# Reading the interface between a minibinder and a Fido domain protein

The starting design is a 93-residue minibinder that lays three helices and a trailing loop against its target, a Fido domain-containing protein from Actinomycetes.

Target sequence: MEYLDAGDLLVLATAVTGGDLVVRDLGLLDSAAHRPRATVLGVEAYSSLWLKAAALLHSVVRTRPLAQGNWRLGWVAAVALCDINGWWIDADEDEALAVVRGVAHGRIEVPDLAARFDTWASPKDGAWPE

Starting design: MEELFRELERALKRGDKLRSVRTIIRILRQGNLSPEEFVRLYILFQKYGRKFMSEYEREYRRIVREEKPPIGFRGQFVATAIFSAPISPKDDQ

Predicted complex (target, then binder):
């Protein structure tokens, strides 16, 4: 399992804001980066890649570590987490926006969000046998 | 590097999907992208590539799969940021 750190999120944030990055709270950004690997009493709090991606997106969108661009960062970071762990994410653009909005407005929580990522995912190696 | 970015911009303006994707991959293979270069790449795709983003991503995945270019972890990371940003700036809170 490969993870993104706060530096990775800052690079993504710089890109998605077009260089107009204003970090509102760096501690919240760092906390979001660590949430996917959180443990409680030696047990992973987010036991699947989908739960980990959902937790990352949820943290960025809900805690809003940036002045703006939190929805874009949350989405791209979650997809990047899946990507580096061997999974393509294929979500319709309108659906992706609706899901992120639902997270932001408190209508979608981590378990349901993880289920969405599971439905969007396909293995990179399984798609193109070479 | 400046030549590759100029080539990318020309290909994007023409809608030349294959050349655009091959040029991105050449840029990613350089490695050590500065934050400024990353921002420039992202802005070019937002400006010229957005309406064809799914087609660019499809070509990217095909070439990566068939040719296995040495773009590494950081290249994959950058490509993900470019192709997986369906949220427009106006929707962002």
């Amino acid at each position: 399992m490969e993870y993104l750190d706060a530096g990775d999120l800052l690079v993504l944030a710089t890109a998605v804001t077009g260089g107009d990055l204003v970090v509102r709270d760096l501690g919240l950004l760092d906390s979001a980066a660590h949430r996917p690997r959180a443990t409680v009493l030696g047990v992973e709090a987010y036991s699947s890649l989908w739960l980990k991606a959902a937790a990352l997106l949820h943290s960025v969108v809900r805690t809003r570590p940036l002045a703006q661009g939190n929805w874009r960062l949350g989405w791209v970071a979650a997809v990047a987490l899946c990507d580096i762990n061997g999974w393509w994410i294929d979500a319709d653009e309108d659906e992706a926006l609706a899901v992120v909005r639902g997270v932001a407005h408190g209508r979608i929580e981590v378990p349901d969000l993880a289920a969405r990522f599971d439905t969007w995912a396909s293995p990179k190696d399984g798609a193109w046998p070479e | 590097m400046e030549e590759l970015f100029r080539e990318l911009e020309r290909a994007l303006k023409r809608g030349d999907k294959l050349r655009s994707v091959r040029t991105i991959i050449r840029i990613l293979r350089q490695g050590n992208l500065s934050p400024e270069e990353f921002v420039r790449l992202y802005i070019l795709f937002q400006k010229y590539g957005r309406k064809f983003m799914s087609e660019y991503e499809r070509e990217y995945r095909r070439i990566v799969r068939e040719e296995k270019p040495p773009i590494g972890f950081r290249g994959q990371f950058v490509a993900t940021a470019i192709f997986s940003a369906p949220i427009s700036p106006k929707d962002d809170q």

Every structure and outcome here is a computed prediction, and none is a laboratory measurement.

On binder helix 3, Phe38, Val39, Tyr42 and Ile43 cover the target between Val11 and Gly19. Helix 4 sets Arg61 against target Trp88, while helix 5 rests Phe73, Phe77 and Thr80 on a largely nonpolar surface. The closing loop runs past target Trp75 and brings binder Asp92 to target Arg72.

Each mutant is compared with the reference, the best binder so far, which at first is the starting design.

## 1. V39S and S84F

Are V39S and S84F together likely to strengthen binding?

Prediction: No, they probably weaken it, so the reference stays.

Binder Val39 lies against target Thr14, Gly18 and Gly19, and binder Ser84 touches target Val79 while its backbone hydrogen-bonds to Trp75. The mutant cannot be placed reliably, so its contacts are unknown. Serine may give up useful nonpolar surface, or phenylalanine may crowd the loop.

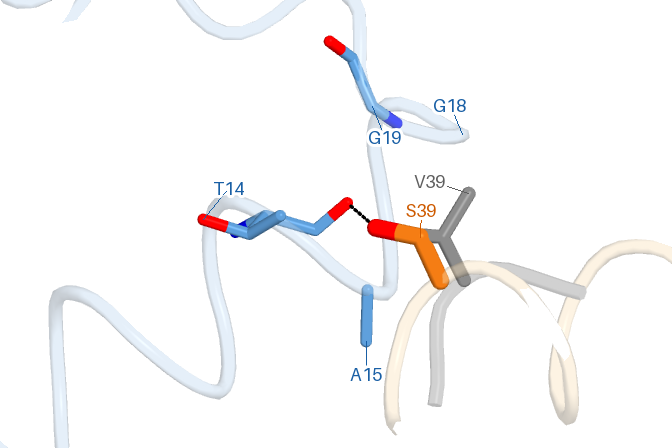
V39S near target Thr14, Gly18 and Gly19, with the old side chain gray, the new one orange and target residues blue. These views use one predicted model apiece and draw its polar contacts as dashes; the description keeps to bonds found in a majority of the models.

## 2. R65K

Would R65K likely compromise the binder's hold on the target?

Prediction: Unlikely; the hold probably stays about the same, and the reference keeps arginine.

On binder helix 4, Arg65 rests against target Asp125, whereas lysine only grazes target Lys124. Contacts from binder Ile43 and Ser84 also drop away, apparently at little cost.

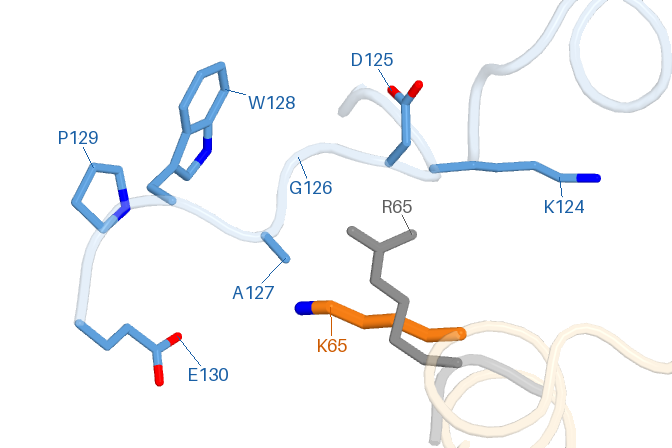
R65K beside the target stretch from Lys124 to Glu130.

## 3. M53R and A85N

M53R with A85N: keep or toss?

Prediction: Keep; binding is expected to improve, and this mutant becomes the reference.

Met53 on binder helix 4 has no stable partner, but arginine forms a salt bridge with target Glu93. In the loop, Asn85 settles against target Val76, which alanine hardly reaches. Binder Arg65 and Ser84 lose some packing. The new contacts plausibly outweigh that loss, though neither mutation can be credited alone.

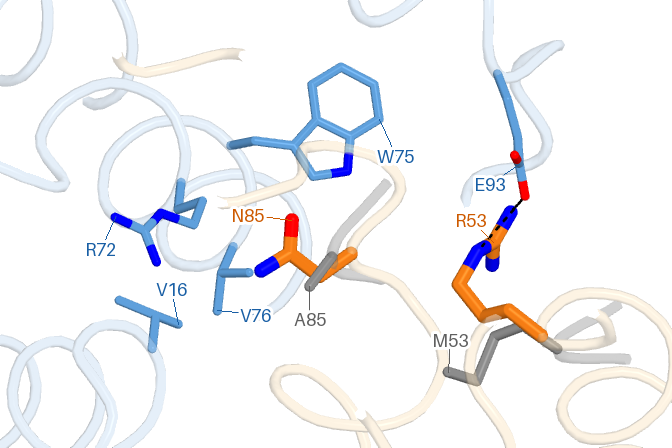
A85N and M53R with target Arg72, Trp75, Val76 and Glu93.

## 4. R61G and D92L

Would R61G with D92L hurt the binder's grip?

Prediction: Yes, the modelled grip is far weaker, and both mutations are dropped.

Binder Arg61 lies on target Trp88, hydrogen-bonds to the Ile89 backbone and pairs with Asp90. Binder Asp92 bonds to the target backbone from Asn70 to Arg72 and pairs with the Arg72 side chain. No trustworthy arrangement emerges for the mutant. Glycine may sacrifice packing and loosen helix 4 just as leucine removes the loop's polar attachment.

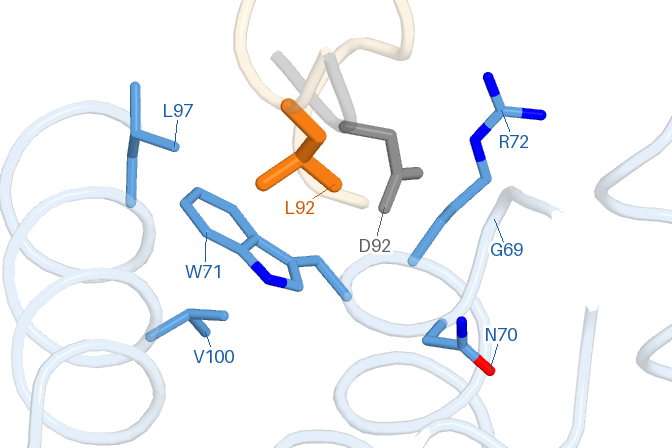
D92L near target Gly69, Asn70, Trp71 and Arg72.

## 5. T80R and D92T

Do T80R and D92T together hurt or help binding?

Prediction: They are expected to hurt, so the reference stands.

Binder Thr80 fits against target Val76, Val79 and Ala80 and hydrogen-bonds to Asp83. Arginine leaves that nonpolar patch for target Trp88 and a salt bridge with Asp83. Binder Thr92 loses the aspartate's bonds, and nearby loop packing thins, although binder Gln93 gains a backbone bond. Either mutation, or both, could be responsible.

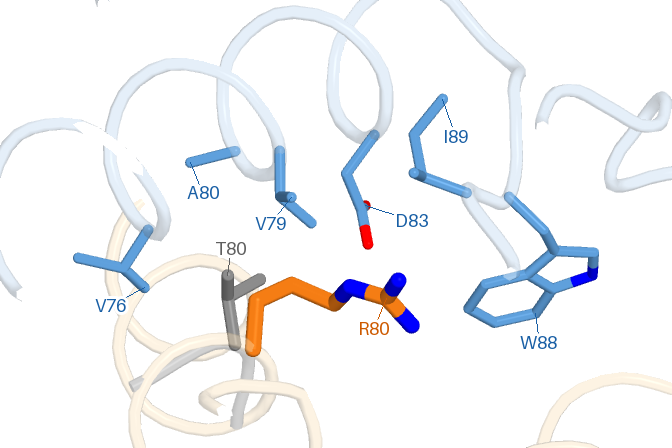
T80R among target Val76, Val79, Ala80, Asp83 and Trp88.

## 6. R61H

What happens to affinity when R61H is introduced?

Prediction: Computed affinity holds roughly steady, and Arg61 stays in the reference.

Histidine gives up the bonds to target Ile89 and Asp90 but still lies on Trp88, where binder Arg65 replaces Tyr60 as a neighbour. Covering the tryptophan may matter more here than making polar bonds.

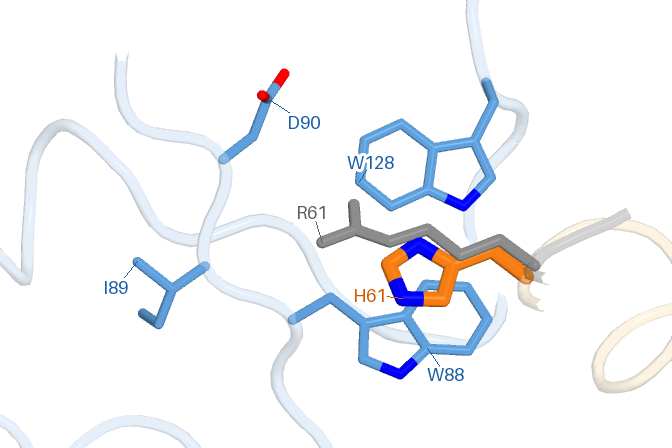
R61H with target Trp88, Ile89 and Asp90.

## 7. K90A

Is K90A likely to strengthen binding?

Prediction: No, it is probably neutral, and it is not adopted.

Neither lysine nor alanine at this binder loop position makes lasting contact with the target, so there is presumably little to gain or lose.

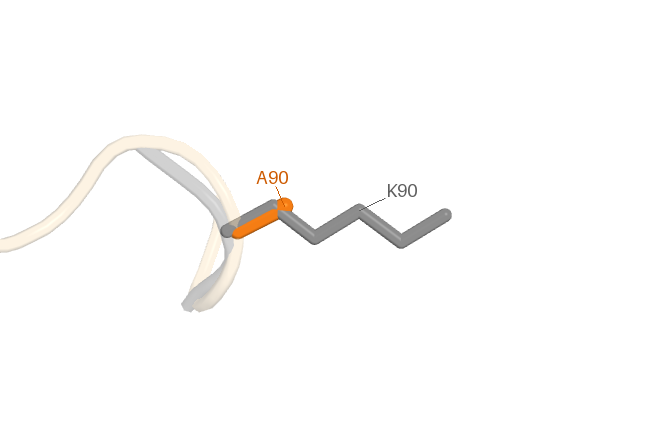
K90A, with no target residue close enough to be drawn.

## 8. S84A and N85Q

Would S84A with N85Q likely compromise the hold?

Prediction: Unlikely; the hold probably changes little, and the reference remains.

Binder residue 84 bonds to target Trp75 through its backbone, which alanine preserves. The longer binder Gln85 trades target Val76 for packing and a backbone hydrogen bond at target Arg72, seemingly an even exchange.

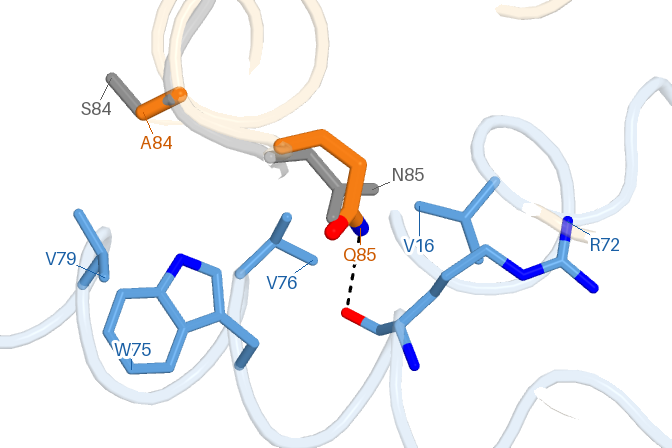
N85Q and S84A near target Arg72, Trp75, Val76 and Val79.

## 9. F73R

F73R: keep or toss, as far as binding goes?

Prediction: Keep; predicted binding improves, giving a new reference.

Phe73 on binder helix 5 leans on target Ile84. Arginine forms salt bridges with target Glu2 and Asp8 and hydrogen-bonds to the Tyr3 backbone, so a long, positive side chain appears to suit this acidic corner. Elsewhere, binder Lys68 pairs with target Asp125 and binder Phe77 meets target Leu12, while binder Tyr60 slips off target Trp88.

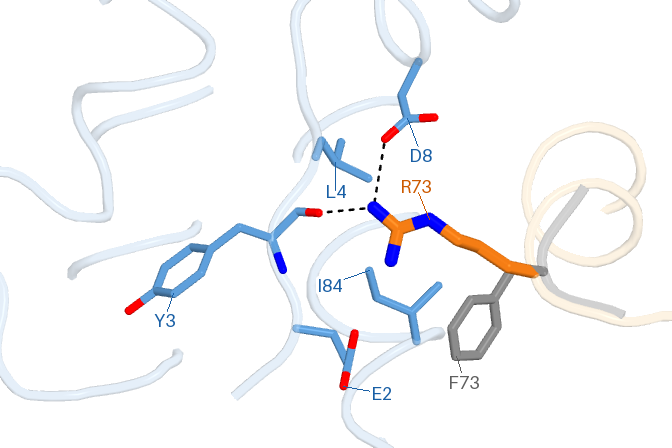
F73R with target Glu2, Tyr3, Asp8 and Ile84.

## 10. Q76R and D92Y

Would the mutant carrying Q76R and D92Y lose grip?

Prediction: No, binding is expected to hold about steady. Neither mutation is carried forward.

On binder helix 5, Gln76 touches target Ile84. Arginine instead bonds to target Asp83, but sits near the like charge of Lys124. Binder Tyr92 merely brushes target Gln68, abandoning the aspartate's network, and binder Arg73 and Thr80 lose their links to target Glu2 and Asp83, respectively. Either the new arginine compensates, or binder Asp92 matters less than its contacts suggest.

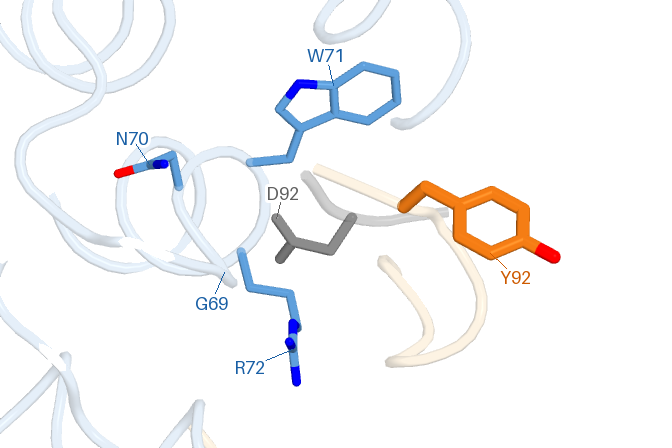
D92Y beside target Gly69, Asn70, Trp71 and Arg72.

## 11. I43R and F77L

Does I43R with F77L hurt or help?

Prediction: It helps modelled binding greatly, and both mutations enter the reference.

Binder Ile43 scarcely reaches target Gly18, whereas arginine hydrogen-bonds to its backbone. Binder Leu77 keeps the phenylalanine's contacts with target Asp8 and Leu12, adds Val11 and lets go of Leu4, Ala80 and Ile84. The salt bridge from binder Lys68 also disappears. A smaller side chain might seat helix 5 better, but the contacts do not fully explain so large a gain or divide it between the mutations.

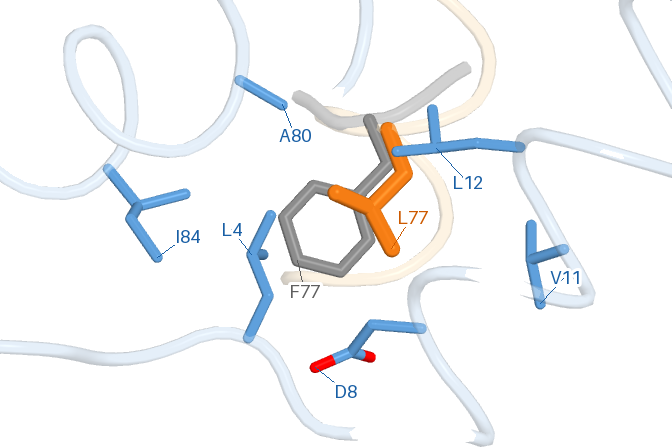
F77L among target Leu4, Asp8, Val11, Leu12, Ala80 and Ile84.

## 12. P89E

What happens to affinity with P89E?

Prediction: Expected affinity stays about level, so proline is retained.

Like proline, glutamate in the binder loop rests on target Arg72, and it adds a salt bridge. That arginine already pairs with binder Asp92, which may leave little benefit for another acid.

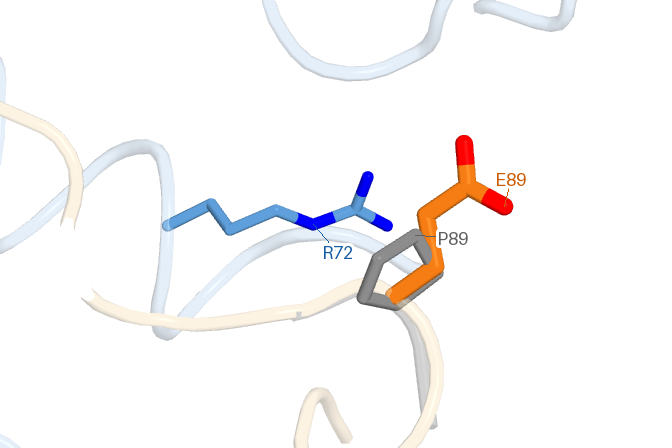
P89E next to target Arg72.

## 13. F38Y and R43Y

Are F38Y and R43Y likely to strengthen binding?

Prediction: No, the pair is probably neutral, and the reference is unchanged.

Binder Tyr38 covers target Thr14, Val11 and Ala15 just as phenylalanine does. Binder Tyr43 loses the bond to target Gly18 and finds no regular partner, which suggests that this bond is dispensable.

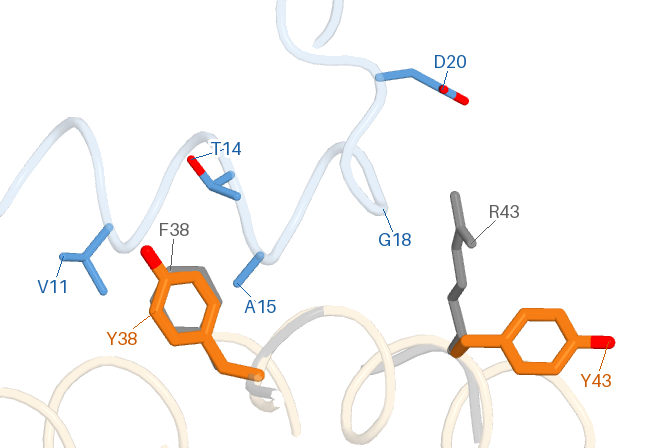
F38Y and R43Y along target Val11, Thr14, Ala15 and Gly18.

## 14. F38I and R74L

Would F38I with R74L likely compromise the hold?

Prediction: Unlikely; the hold probably tightens, and this mutant becomes the reference.

Binder Ile38 keeps target Ala15 but releases Val11 and Thr14. On helix 5, Leu74 now sits against target Val11, which arginine only skims. A nonpolar partner should suit that valine, and removing the ring may make room for it, though the two effects are not separated.

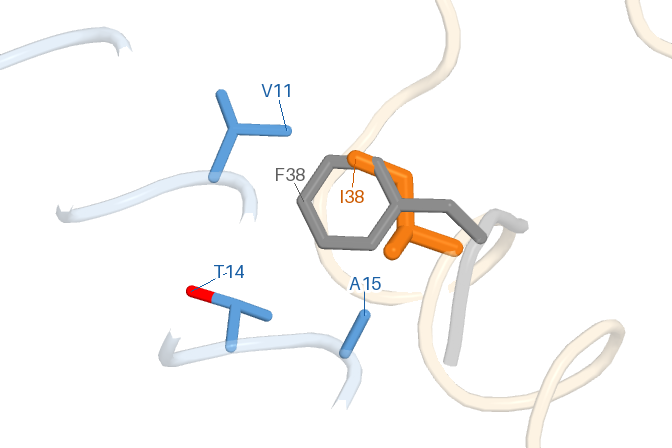
F38I with target Val11, Thr14 and Ala15.

## 15. Y60A

Y60A: keep or toss?

Prediction: Either, since computed binding is essentially unaffected. The reference keeps tyrosine.

Tyr60 on binder helix 4 only grazes target Trp88, so alanine forfeits little. Binder Glu57 moves near the like charge of target Asp90, while binder Arg65 gains a bond to the backbone of target Lys124, changes that may offset each other.

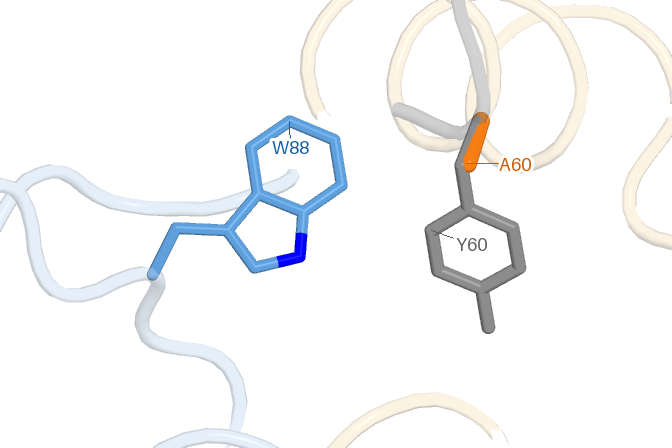
Y60A near target Trp88.

## 16. R61I and L74Q

Would R61I with L74Q hurt the grip?

Prediction: No, modelled binding holds about steady, and the reference stays.

Binder Ile61 loses the arginine's polar bonds but, like histidine, still covers target Trp88. Binder Gln74 keeps only a light touch on target Val11, and binder Gln93 leaves target Trp71. Close packing by binder Leu74 therefore seems optional.

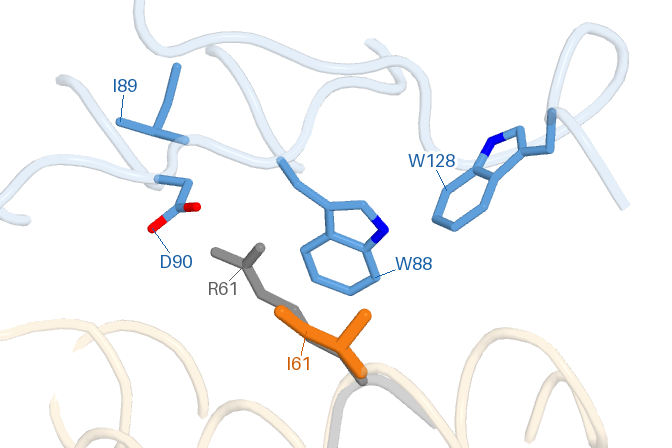
R61I with target Trp88, Ile89 and Asp90.

## 17. E66D and P86N

Do E66D and P86N hurt or help binding?

Prediction: Neither; expected binding is much the same, and the pair is left out.

Residue 66 on binder helix 4 has no steady target partner in either form. Binder Asn86 keeps the proline's contacts with target Trp75 and Glu93, hydrogen-bonds to Trp75 and the Ala91 backbone, and joins binder Ile87 against target Ala96. Losing proline's rigidity may cancel these gains.

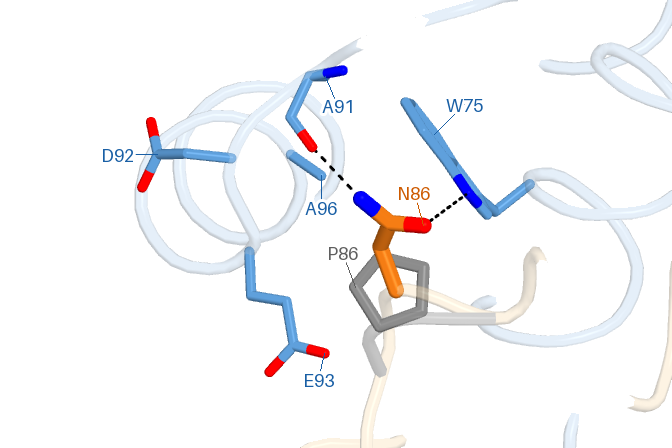
P86N among target Trp75, Ala91, Glu93 and Ala96.

## 18. R43K and S84A

What happens to affinity when R43K and S84A are introduced?

Prediction: Modelled affinity hardly moves, so the reference stands.

Binder Lys43 rests against target Gly18 in place of the arginine's hydrogen bond. Binder Ala84 again preserves the backbone bond to target Trp75, and binder Tyr60 returns to target Trp88. Both mutations appear conservative enough to be tolerated.

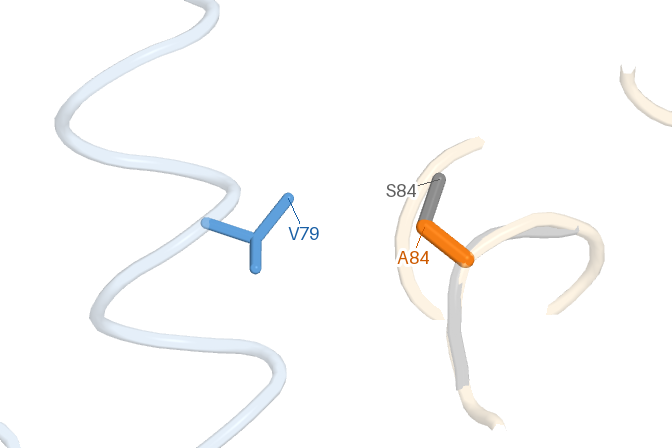
S84A beside target Val79.

## What this target wants from a binder

The best design carries F38I, I43R, M53R, F73R, R74L, F77L and A85N. It is predicted to bind far better than the start, and its interface is modelled with confidence.

Final design: MEELFRELERALKRGDKLRSVRTIIRILRQGNLSPEEIVRLYRLFQKYGRKFRSEYEREYRRIVREEKPPIGRLGQLVATAIFSNPISPKDDQ

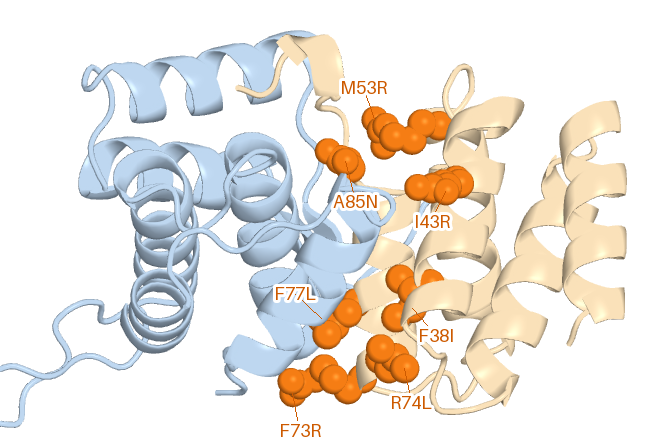
The final complex, with the target pale blue, the binder pale orange and side chains that differ from the start as orange spheres.

The predictions favor positive side chains that reach particular target acids. Binder Arg73, facing target Glu2 and Asp8, is the only improvement traced to a single mutation. Binder Arg53, facing target Glu93, fits the same idea but arrives together with Asn85. An added salt bridge is no guarantee, however, as binder Glu89 shows.

Over target Val11, Leu12 and Ala15, the predictions favor medium-sized aliphatic residues: binder Ile38, Leu74 and Leu77. Each comes from a paired change, but the tolerance seen at binder positions 43 and 74 hints that 77 and 38 matter more. Binder position 61 seems to need only a side chain that covers target Trp88, whether arginine, histidine or isoleucine. Binder Val39, Tyr42 and Thr80 supply further packing, and the loop lies along target Trp71, Arg72 and Trp75, with a small residue at binder position 84.

The combinations to avoid, on these predictions, are V39S with S84F, T80R with D92T, and above all R61G with D92L. Keeping binder Asp92 is the cautious choice, although tyrosine is tolerated there alongside Q76R. The changes tried at binder positions 60, 65, 66 and 90, at or beyond the edge of the interface, leave predicted binding about where it is.